# Designing a nanobody against an opioid growth factor receptor-related protein

The target, an opioid growth factor receptor-related protein from Gammaproteobacteria: HFWLEHDHKYIQVLFPIDEGTKFNQHAPLVTQADREAFANSEELRIAHLKVLDLLLDFWGLQRDGCEISSLLELSPANHVWLKSHDHNQLRLTRAIRSLYLLGNEQIAANLCDFLVAAARETGMVSDKTVEYWRNALKG

The starting nanobody, numbered sequentially along its chain: QVQLQESGGGLVQPGGSLRLSCAASGSVSDLKLMGWYRQAPGKQREPVAISTFAGFTYYAEPVKGRFTISRDNAQNKVYLQMNSLKPEDTAVYYCWLHQLERDEESWGQGTQVTVSS

Folding the sequences together gives this model.
Amino acid sequence: HFWLEHDHKYIQVLFPIDEGTKFNQHAPLVTQADREAFANSEELRIAHLKVLDLLLDFWGLQRDGCEISSLLELSPANHVWLKSHDHNQLRLTRAIRSLYLLGNEQIAANLCDFLVAAARETGMVSDKTVEYWRNALKG
Amino acid sequence: QVQLQESGGGLVQPGGSLRLSCAASGSVSDLKLMGWYRQAPGKQREPVAISTFAGFTYYAEPVKGRFTISRDNAQNKVYLQMNSLKPEDTAVYYCWLHQLERDEESWGQGTQVTVSS
Repeated sequence: HFWLEHDHKYIQVLFPIDEGTKFNQHAPLVTQADREAFANSEELRIAHLKVLDLLLDFWGLQRDGCEISSLLELSPANHVWLKSHDHNQLRLTRAIRSLYLLGNEQIAANLCDFLVAAARETGMVSDKTVEYWRNALKG
Repeated sequence: QVQLQESGGGLVQPGGSLRLSCAASGSVSDLKLMGWYRQAPGKQREPVAISTFAGFTYYAEPVKGRFTISRDNAQNKVYLQMNSLKPEDTAVYYCWLHQLERDEESWGQGTQVTVSS
């Protein structure tokens, strides 16, 4: 999991979204053709979820079907994103958005719901981050 | 075990083109990244271009618009088309494959690209 902490290129390539960033204006952008290709290909959607499962493991989470859960107690020791600020909070936003755009809307929504509930239960995540997570499902 | 074999390097004048090829053999997983890194003398090895199993691509800023990565998933090959080459592109180019589930990287032996007048 070392590469996830130190190489932002991986997250941008594995979870492309419909807008670039100031740090990488040339990140791959999801087009309408990409959305249609994923909508029409169960194989592509499944592959995307396999990548999600690797990242979920790194984030202290798991997926069963459409459901997101944690086998471990919610804590910063088990969940790197449970703190006031962490780059993984933005990576989670990107994952939610990419899954939503590319044909896994229910899983994106369930991931968002889990994260929001965890933020509320622990009080460790800022309201701004929760807003970013929720906004990833819009549009 | 995955083995990577590069080809296509060489000497080229500024503004020229080269096409690198890499073939992967052995037990290659479906969930992988393939691509190219390079190392110039006295510098750290850096990513150049990366392709995902879904066809999305990453390019390092200095090569964007000039280099194009492509892959043949059926034959486990990856290619790098390098256009408008500059002296700054001079480096050893390494084929790279990352099997994500095992967090296991494989590297080719490298092929020299030299851009010089």

Every structure and outcome here comes from a model's prediction, and none from an experiment.

## Design 1

Q: With threonine 52 to serine in the binder's CDR2, where does predicted binding stand relative to the starting nanobody?

A: Far ahead, and this becomes the working design. Serine keeps threonine's contact with target Val13, while binder Leu33 and Phe53 now reach target Leu14. Shedding a methyl group may let the binder settle closer to this hydrophobic stretch of helix.

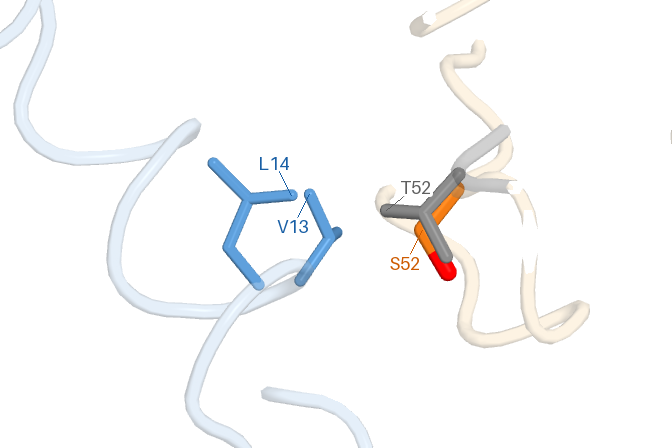
Threonine 52 to serine beside target Val13 and Leu14, with the old side chain gray, the new one orange and target residues blue. The close-ups each come from a single predicted structure, whose polar contacts are dashed; the text goes by what most predictions agree on, which may be fewer bonds.

## Design 2

Q: Is phenylalanine 56 to valine, also in CDR2, likely to harm binding?

A: Yes, the predicted harm is large, so Phe56 stays. Its ring lies against target Val13, Pro16, Pro28, Asp34 and Phe38. Valine reaches only the prolines, and binder Ser52 loses Val13 too. Valine is hydrophobic but apparently too short to fill this pocket.

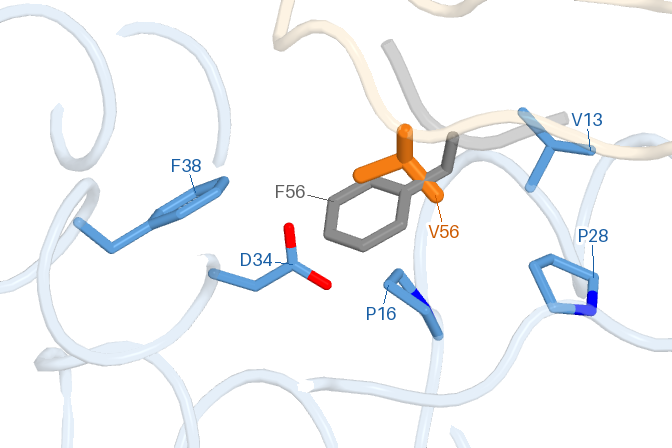
Phenylalanine 56 to valine among target Val13, Pro16, Pro28, Asp34 and Phe38.

## Design 3

Q: Is predicted binding enhanced by phenylalanine 56 to tyrosine?

A: No, it is greatly diminished, and Phe56 stays again. Tyrosine gains a hydrogen bond to target Asp34 but loses Val13, and binder Leu33 leaves target Leu14. Accommodating the hydroxyl may shift the ring and its neighbours at a cost the bond cannot repay.

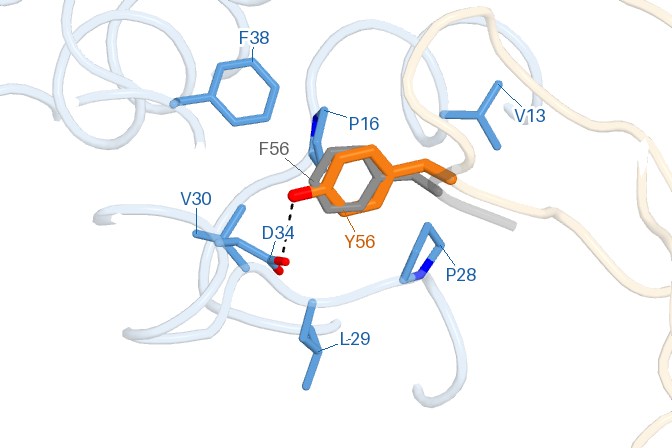
Phenylalanine 56 to tyrosine near target Val13, Pro16, Pro28, Asp34 and Phe38.

## Design 4

Q: Should we expect the target to be held less tightly after histidine 98 to phenylalanine in CDR3?

A: Yes, less tightly is the prediction, so we keep His98. Both rings touch target Trp3 and Tyr10, but only histidine hydrogen-bonds to Tyr10. The contacts cannot tell us whether the cost comes from losing that bond or from fitting a larger rigid ring.

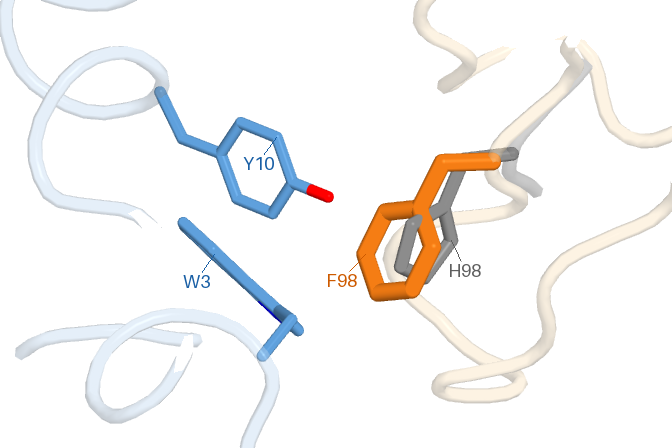
Histidine 98 to phenylalanine beside target Trp3 and Tyr10.

## Design 5

Q: Where does leucine 31 to phenylalanine, in CDR1, place predicted binding relative to the working design?

A: Far behind, and the mutation is dropped. Leucine rests against target Lys50 and Val51. With phenylalanine, the model finds no reliable placement for the binder, so we have no new contacts to interpret. The ring may be too bulky here.

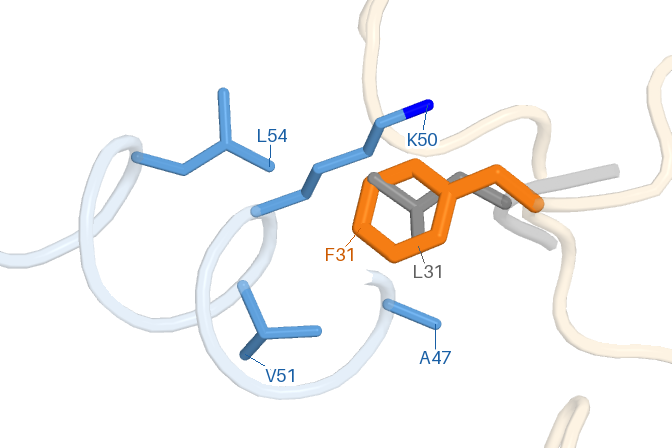
Leucine 31 to phenylalanine near target Ala47, Lys50, Val51 and Leu54.

## Design 6

Q: Are alanine 54 to phenylalanine and threonine 57 to alanine, together in CDR2, likely to hurt binding?

A: No, they are predicted to help, and both join the working design. Ala54 touched only target Phe38, whereas Phe54 also meets Leu14, Leu44, Ala47 and His48. Binder position 57 just grazes target Val13 and Pro28, before and after.

Elsewhere, binder Phe56 gains target Leu102, binder Tyr58 and Glu61 make new contacts with target His26, and binder Phe53 gives up Leu14. Filling a largely hydrophobic hollow is a plausible explanation, though neither mutation is tested alone.

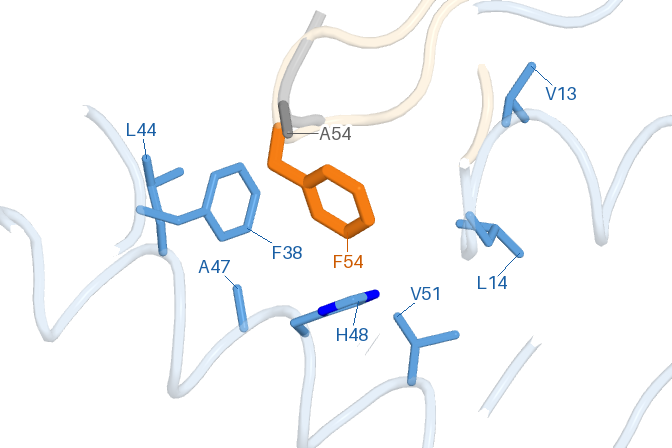
Alanine 54 to phenylalanine among target Leu14, Phe38, Leu44, Ala47 and His48.

## Design 7

Q: Do leucine 33 to phenylalanine in CDR1 and aspartate 103 to tyrosine in CDR3 enhance predicted binding?

A: No, it falls sharply, and neither is kept. Leu33 sat against target Tyr10, Val13 and Leu14, while Asp103 touched target Trp3 and hydrogen-bonded to its backbone. With both replaced, the modelled complex is too uncertain to read. Either ring might crowd the interface.

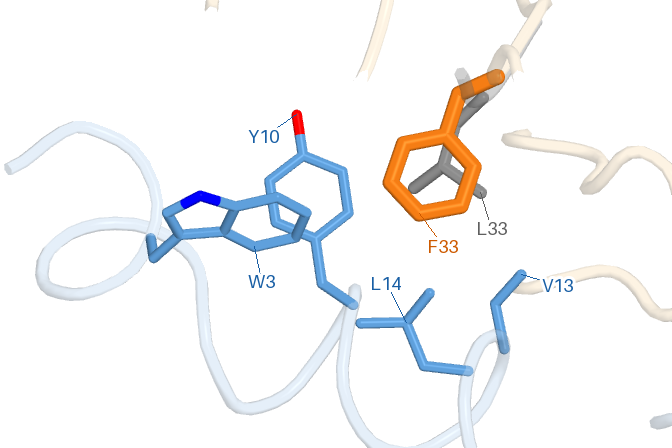
Leucine 33 to phenylalanine near target Trp3, Tyr10, Val13 and Leu14.

## Design 8

Q: Is the target predicted to be bound less tightly after leucine 100 to tryptophan in CDR3?

A: Yes, much less tightly, so Leu100 remains. Leucine contacts target Trp3, Tyr10 and Leu14, with a backbone hydrogen bond to Trp3. Tryptophan adds target Leu4, Val51, Leu54 and Leu55, and trades that bond for one to Val51's backbone.

Other contacts shift as well. Some are gained, but binder Leu33, Phe56 and Tyr58 lose target Val13, Leu102 and His26, respectively. The large ring may make room for itself by unseating the rest of the binder.

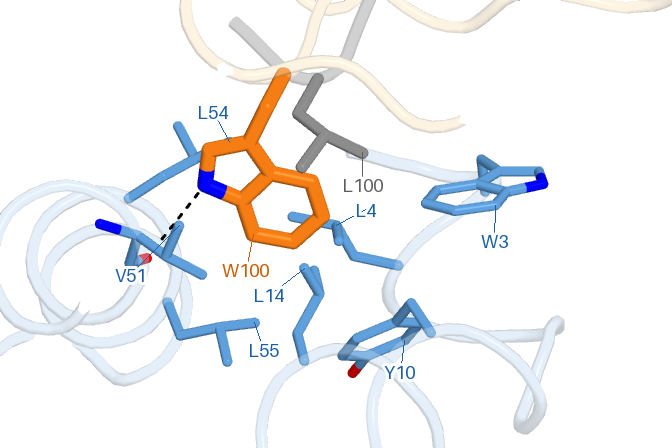
Leucine 100 to tryptophan among target Trp3, Leu4, Tyr10, Leu14, Val51, Leu54 and Leu55.

## Design 9

Q: How does tyrosine 58 to tryptophan, in CDR2, compare with the working design in predicted binding?

A: About level, and Tyr58 stays. Tryptophan keeps the contact with target Lys9 and loses the one with His26. Either ring can plausibly lie along lysine's hydrocarbon chain, with no evident reward for extra size.

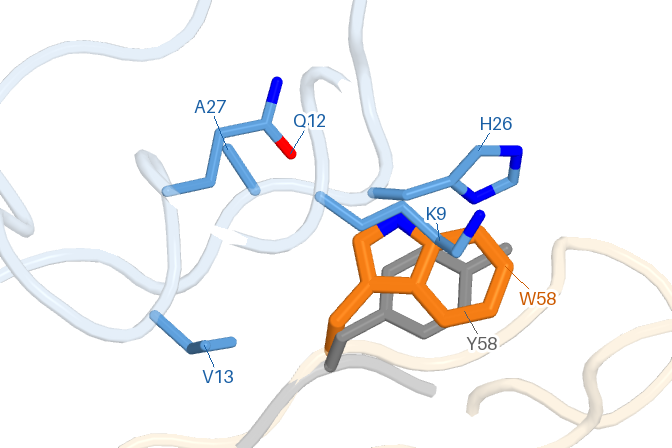
Tyrosine 58 to tryptophan near target Lys9, Val13 and His26.

## Design 10

Q: Is leucine 31 to phenylalanine likely to harm binding now that the binder carries Phe54 and Ala57?

A: Yes, the predicted harm is again large, and Leu31 stays. Leucine here touches only target Lys50, while phenylalanine adds Val51 and Leu54. Binder Lys64 gains target His26, but binder Leu33 and Phe56 both lose target Val13, and Phe56 loses Leu102. Extra bulk at the edge seems to disturb the central packing.

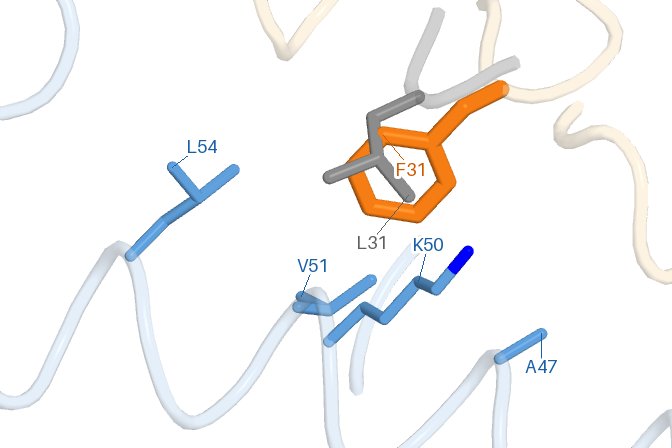
Leucine 31 to phenylalanine beside target Lys50, Val51 and Leu54.

## Design 11

Q: Is modelled binding enhanced by leucine 33 to isoleucine together with histidine 98 to leucine?

A: Yes, and both are carried forward. Ile33 keeps the contacts with target Tyr10, Val13 and Leu14. Leu98 gives up histidine's hydrogen bond to Tyr10 but lies against both Tyr10 and Trp3. Binder Leu100 gains target Val51, while binder Glu61 loses its backbone hydrogen bond to target His26.

Aliphatic chains may fit these aromatic neighbours more snugly. We cannot divide the credit, but the bond to Tyr10 is evidently dispensable.

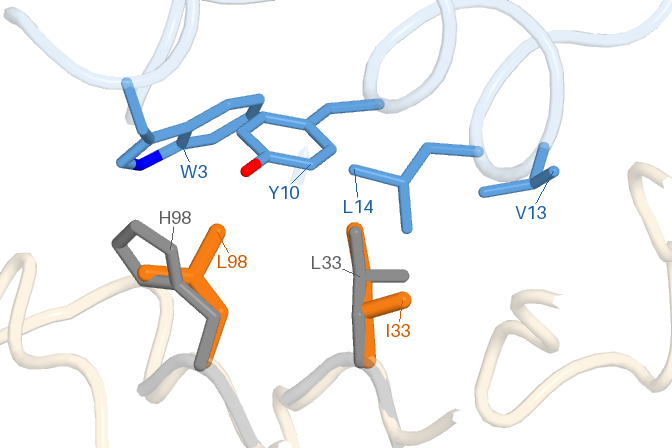
Leucine 33 to isoleucine and histidine 98 to leucine beside target Trp3, Tyr10, Val13 and Leu14.

## Design 12

Q: Do we expect a looser hold on the target after leucine 98 to threonine and leucine 100 to valine?

A: Yes, the prediction is far looser, so both leucines remain. Thr98 keeps target Tyr10 but loses Trp3. Val100 keeps target Trp3 and Leu14 but misses Val51. Binder Asp103 also loses its packing and hydrogen bond with Trp3. Together, the shorter chains probably leave CDR3 too loosely fitted around that tryptophan.

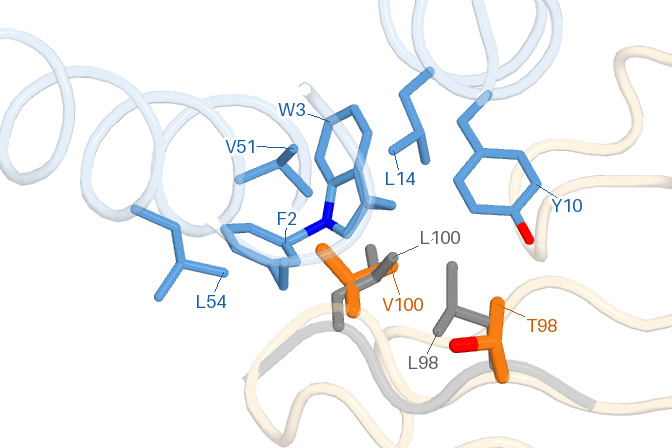
Leucine 98 to threonine and leucine 100 to valine near target Trp3, Tyr10, Leu14 and Val51.

## Design 13

Q: Where do lysine 32 to asparagine in CDR1 and aspartate 103 to serine in CDR3 leave predicted binding?

A: Ahead of the working design, which takes on both. Neither residue at 32 makes a lasting target contact. Ser103 gives up aspartate's packing against target Phe2 and Trp3, keeps the hydrogen bond to Trp3's backbone and adds one to His1's. Binder Ser52 also gains target Leu14.

A small, neutral side chain may suit this stretch of backbone, but an indirect effect of Asn32 remains possible.

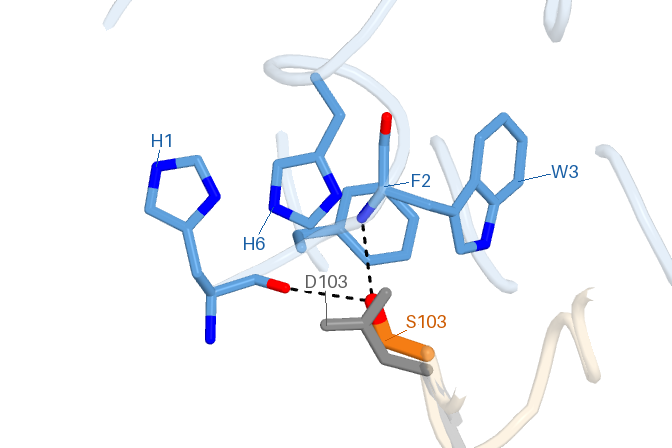
Aspartate 103 to serine near target His1, Phe2, Trp3 and His6.

## Design 14

Q: Is leucine 98 to arginine likely to be harmful to binding?

A: Yes, predicted binding weakens, and Leu98 stays. Arginine still touches target Trp3 and Tyr10 and restores a hydrogen bond to Tyr10. However, binder Ile50 loses Tyr10, and binder Glu101 loses target Leu54. A long, charged chain may fit poorly here, even with a bonding partner.

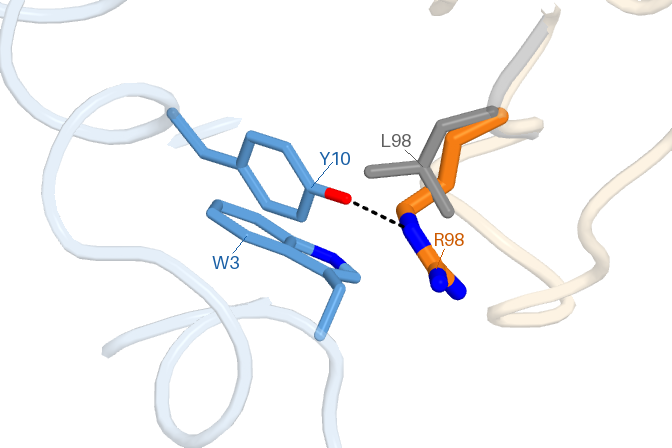
Leucine 98 to arginine beside target Trp3 and Tyr10.

## Design 15

Q: Do isoleucine 33 to leucine and alanine 57 to methionine improve predicted binding?

A: No, they diminish it, and neither is adopted. Leu33 touches the same target residues as Ile33, and Met57, like alanine, only brushes the target. Nearby, binder Ile50, Ser52 and Phe54 lose target Val13, Leu14 and Leu44, respectively. CDR2 may sit less snugly, but either mutation could be responsible.

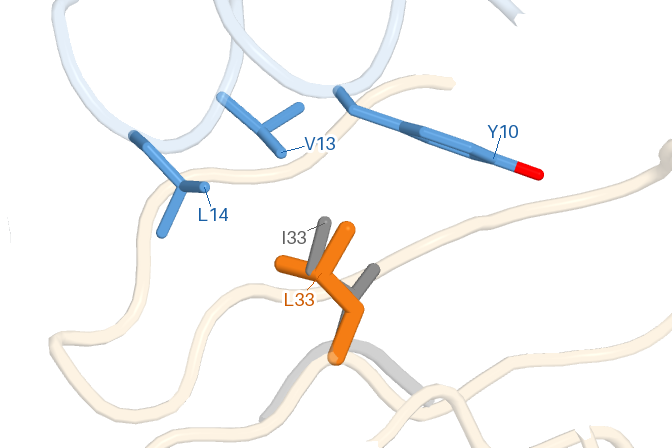
Isoleucine 33 to leucine beside target Tyr10, Val13 and Leu14.

## What this target wants from a binder

Design 13 is the best overall, with a confidently modelled interface and predicted binding far ahead of the start. It carries Asn32, Ile33, Ser52, Phe54, Ala57, Leu98 and Ser103.

Its sequence: QVQLQESGGGLVQPGGSLRLSCAASGSVSDLNIMGWYRQAPGKQREPVAISSFFGFAYYAEPVKGRFTISRDNAQNKVYLQMNSLKPEDTAVYYCWLLQLERSEESWGQGTQVTVSS

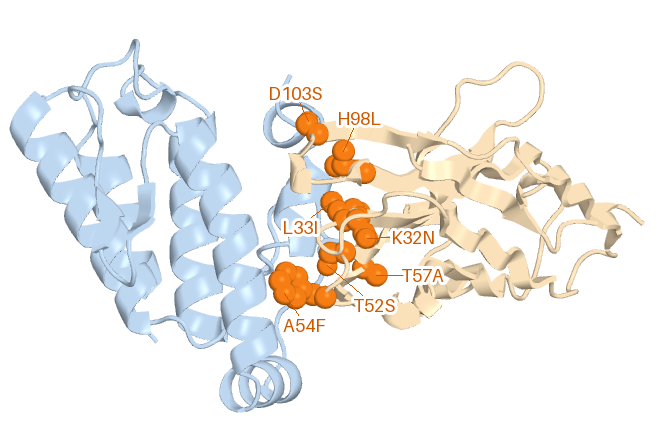
The final complex, with the target pale blue, the binder pale orange and side chains that differ from the start as orange spheres.

The predictions favor close hydrophobic packing on target Tyr10, Val13 and Leu14, with binder Ile33 against all three and a small serine at 52. In CDR2, they favor phenylalanine at 56, between the target's prolines and Phe38, and at 54, in the hollow beside Leu44, Ala47 and His48. Binder position 58 accepts tyrosine or tryptophan against target Lys9.

Around target Trp3, they favor medium-sized leucines at binder positions 98 and 100, and a serine at 103 that bonds to the target's backbone. Support for Ile33, Phe54, Leu98 and Ser103 comes at least partly from paired mutations, as does all support for Asn32 and Ala57.

The predictions argue against bulky rings at binder positions 31 and 100, phenylalanine or arginine at 98, a shorter chain or an added hydroxyl at 56, and shortening both CDR3 leucines together. Above all, they favor preserving the existing hydrophobic fit over gaining a contact or hydrogen bond at its expense.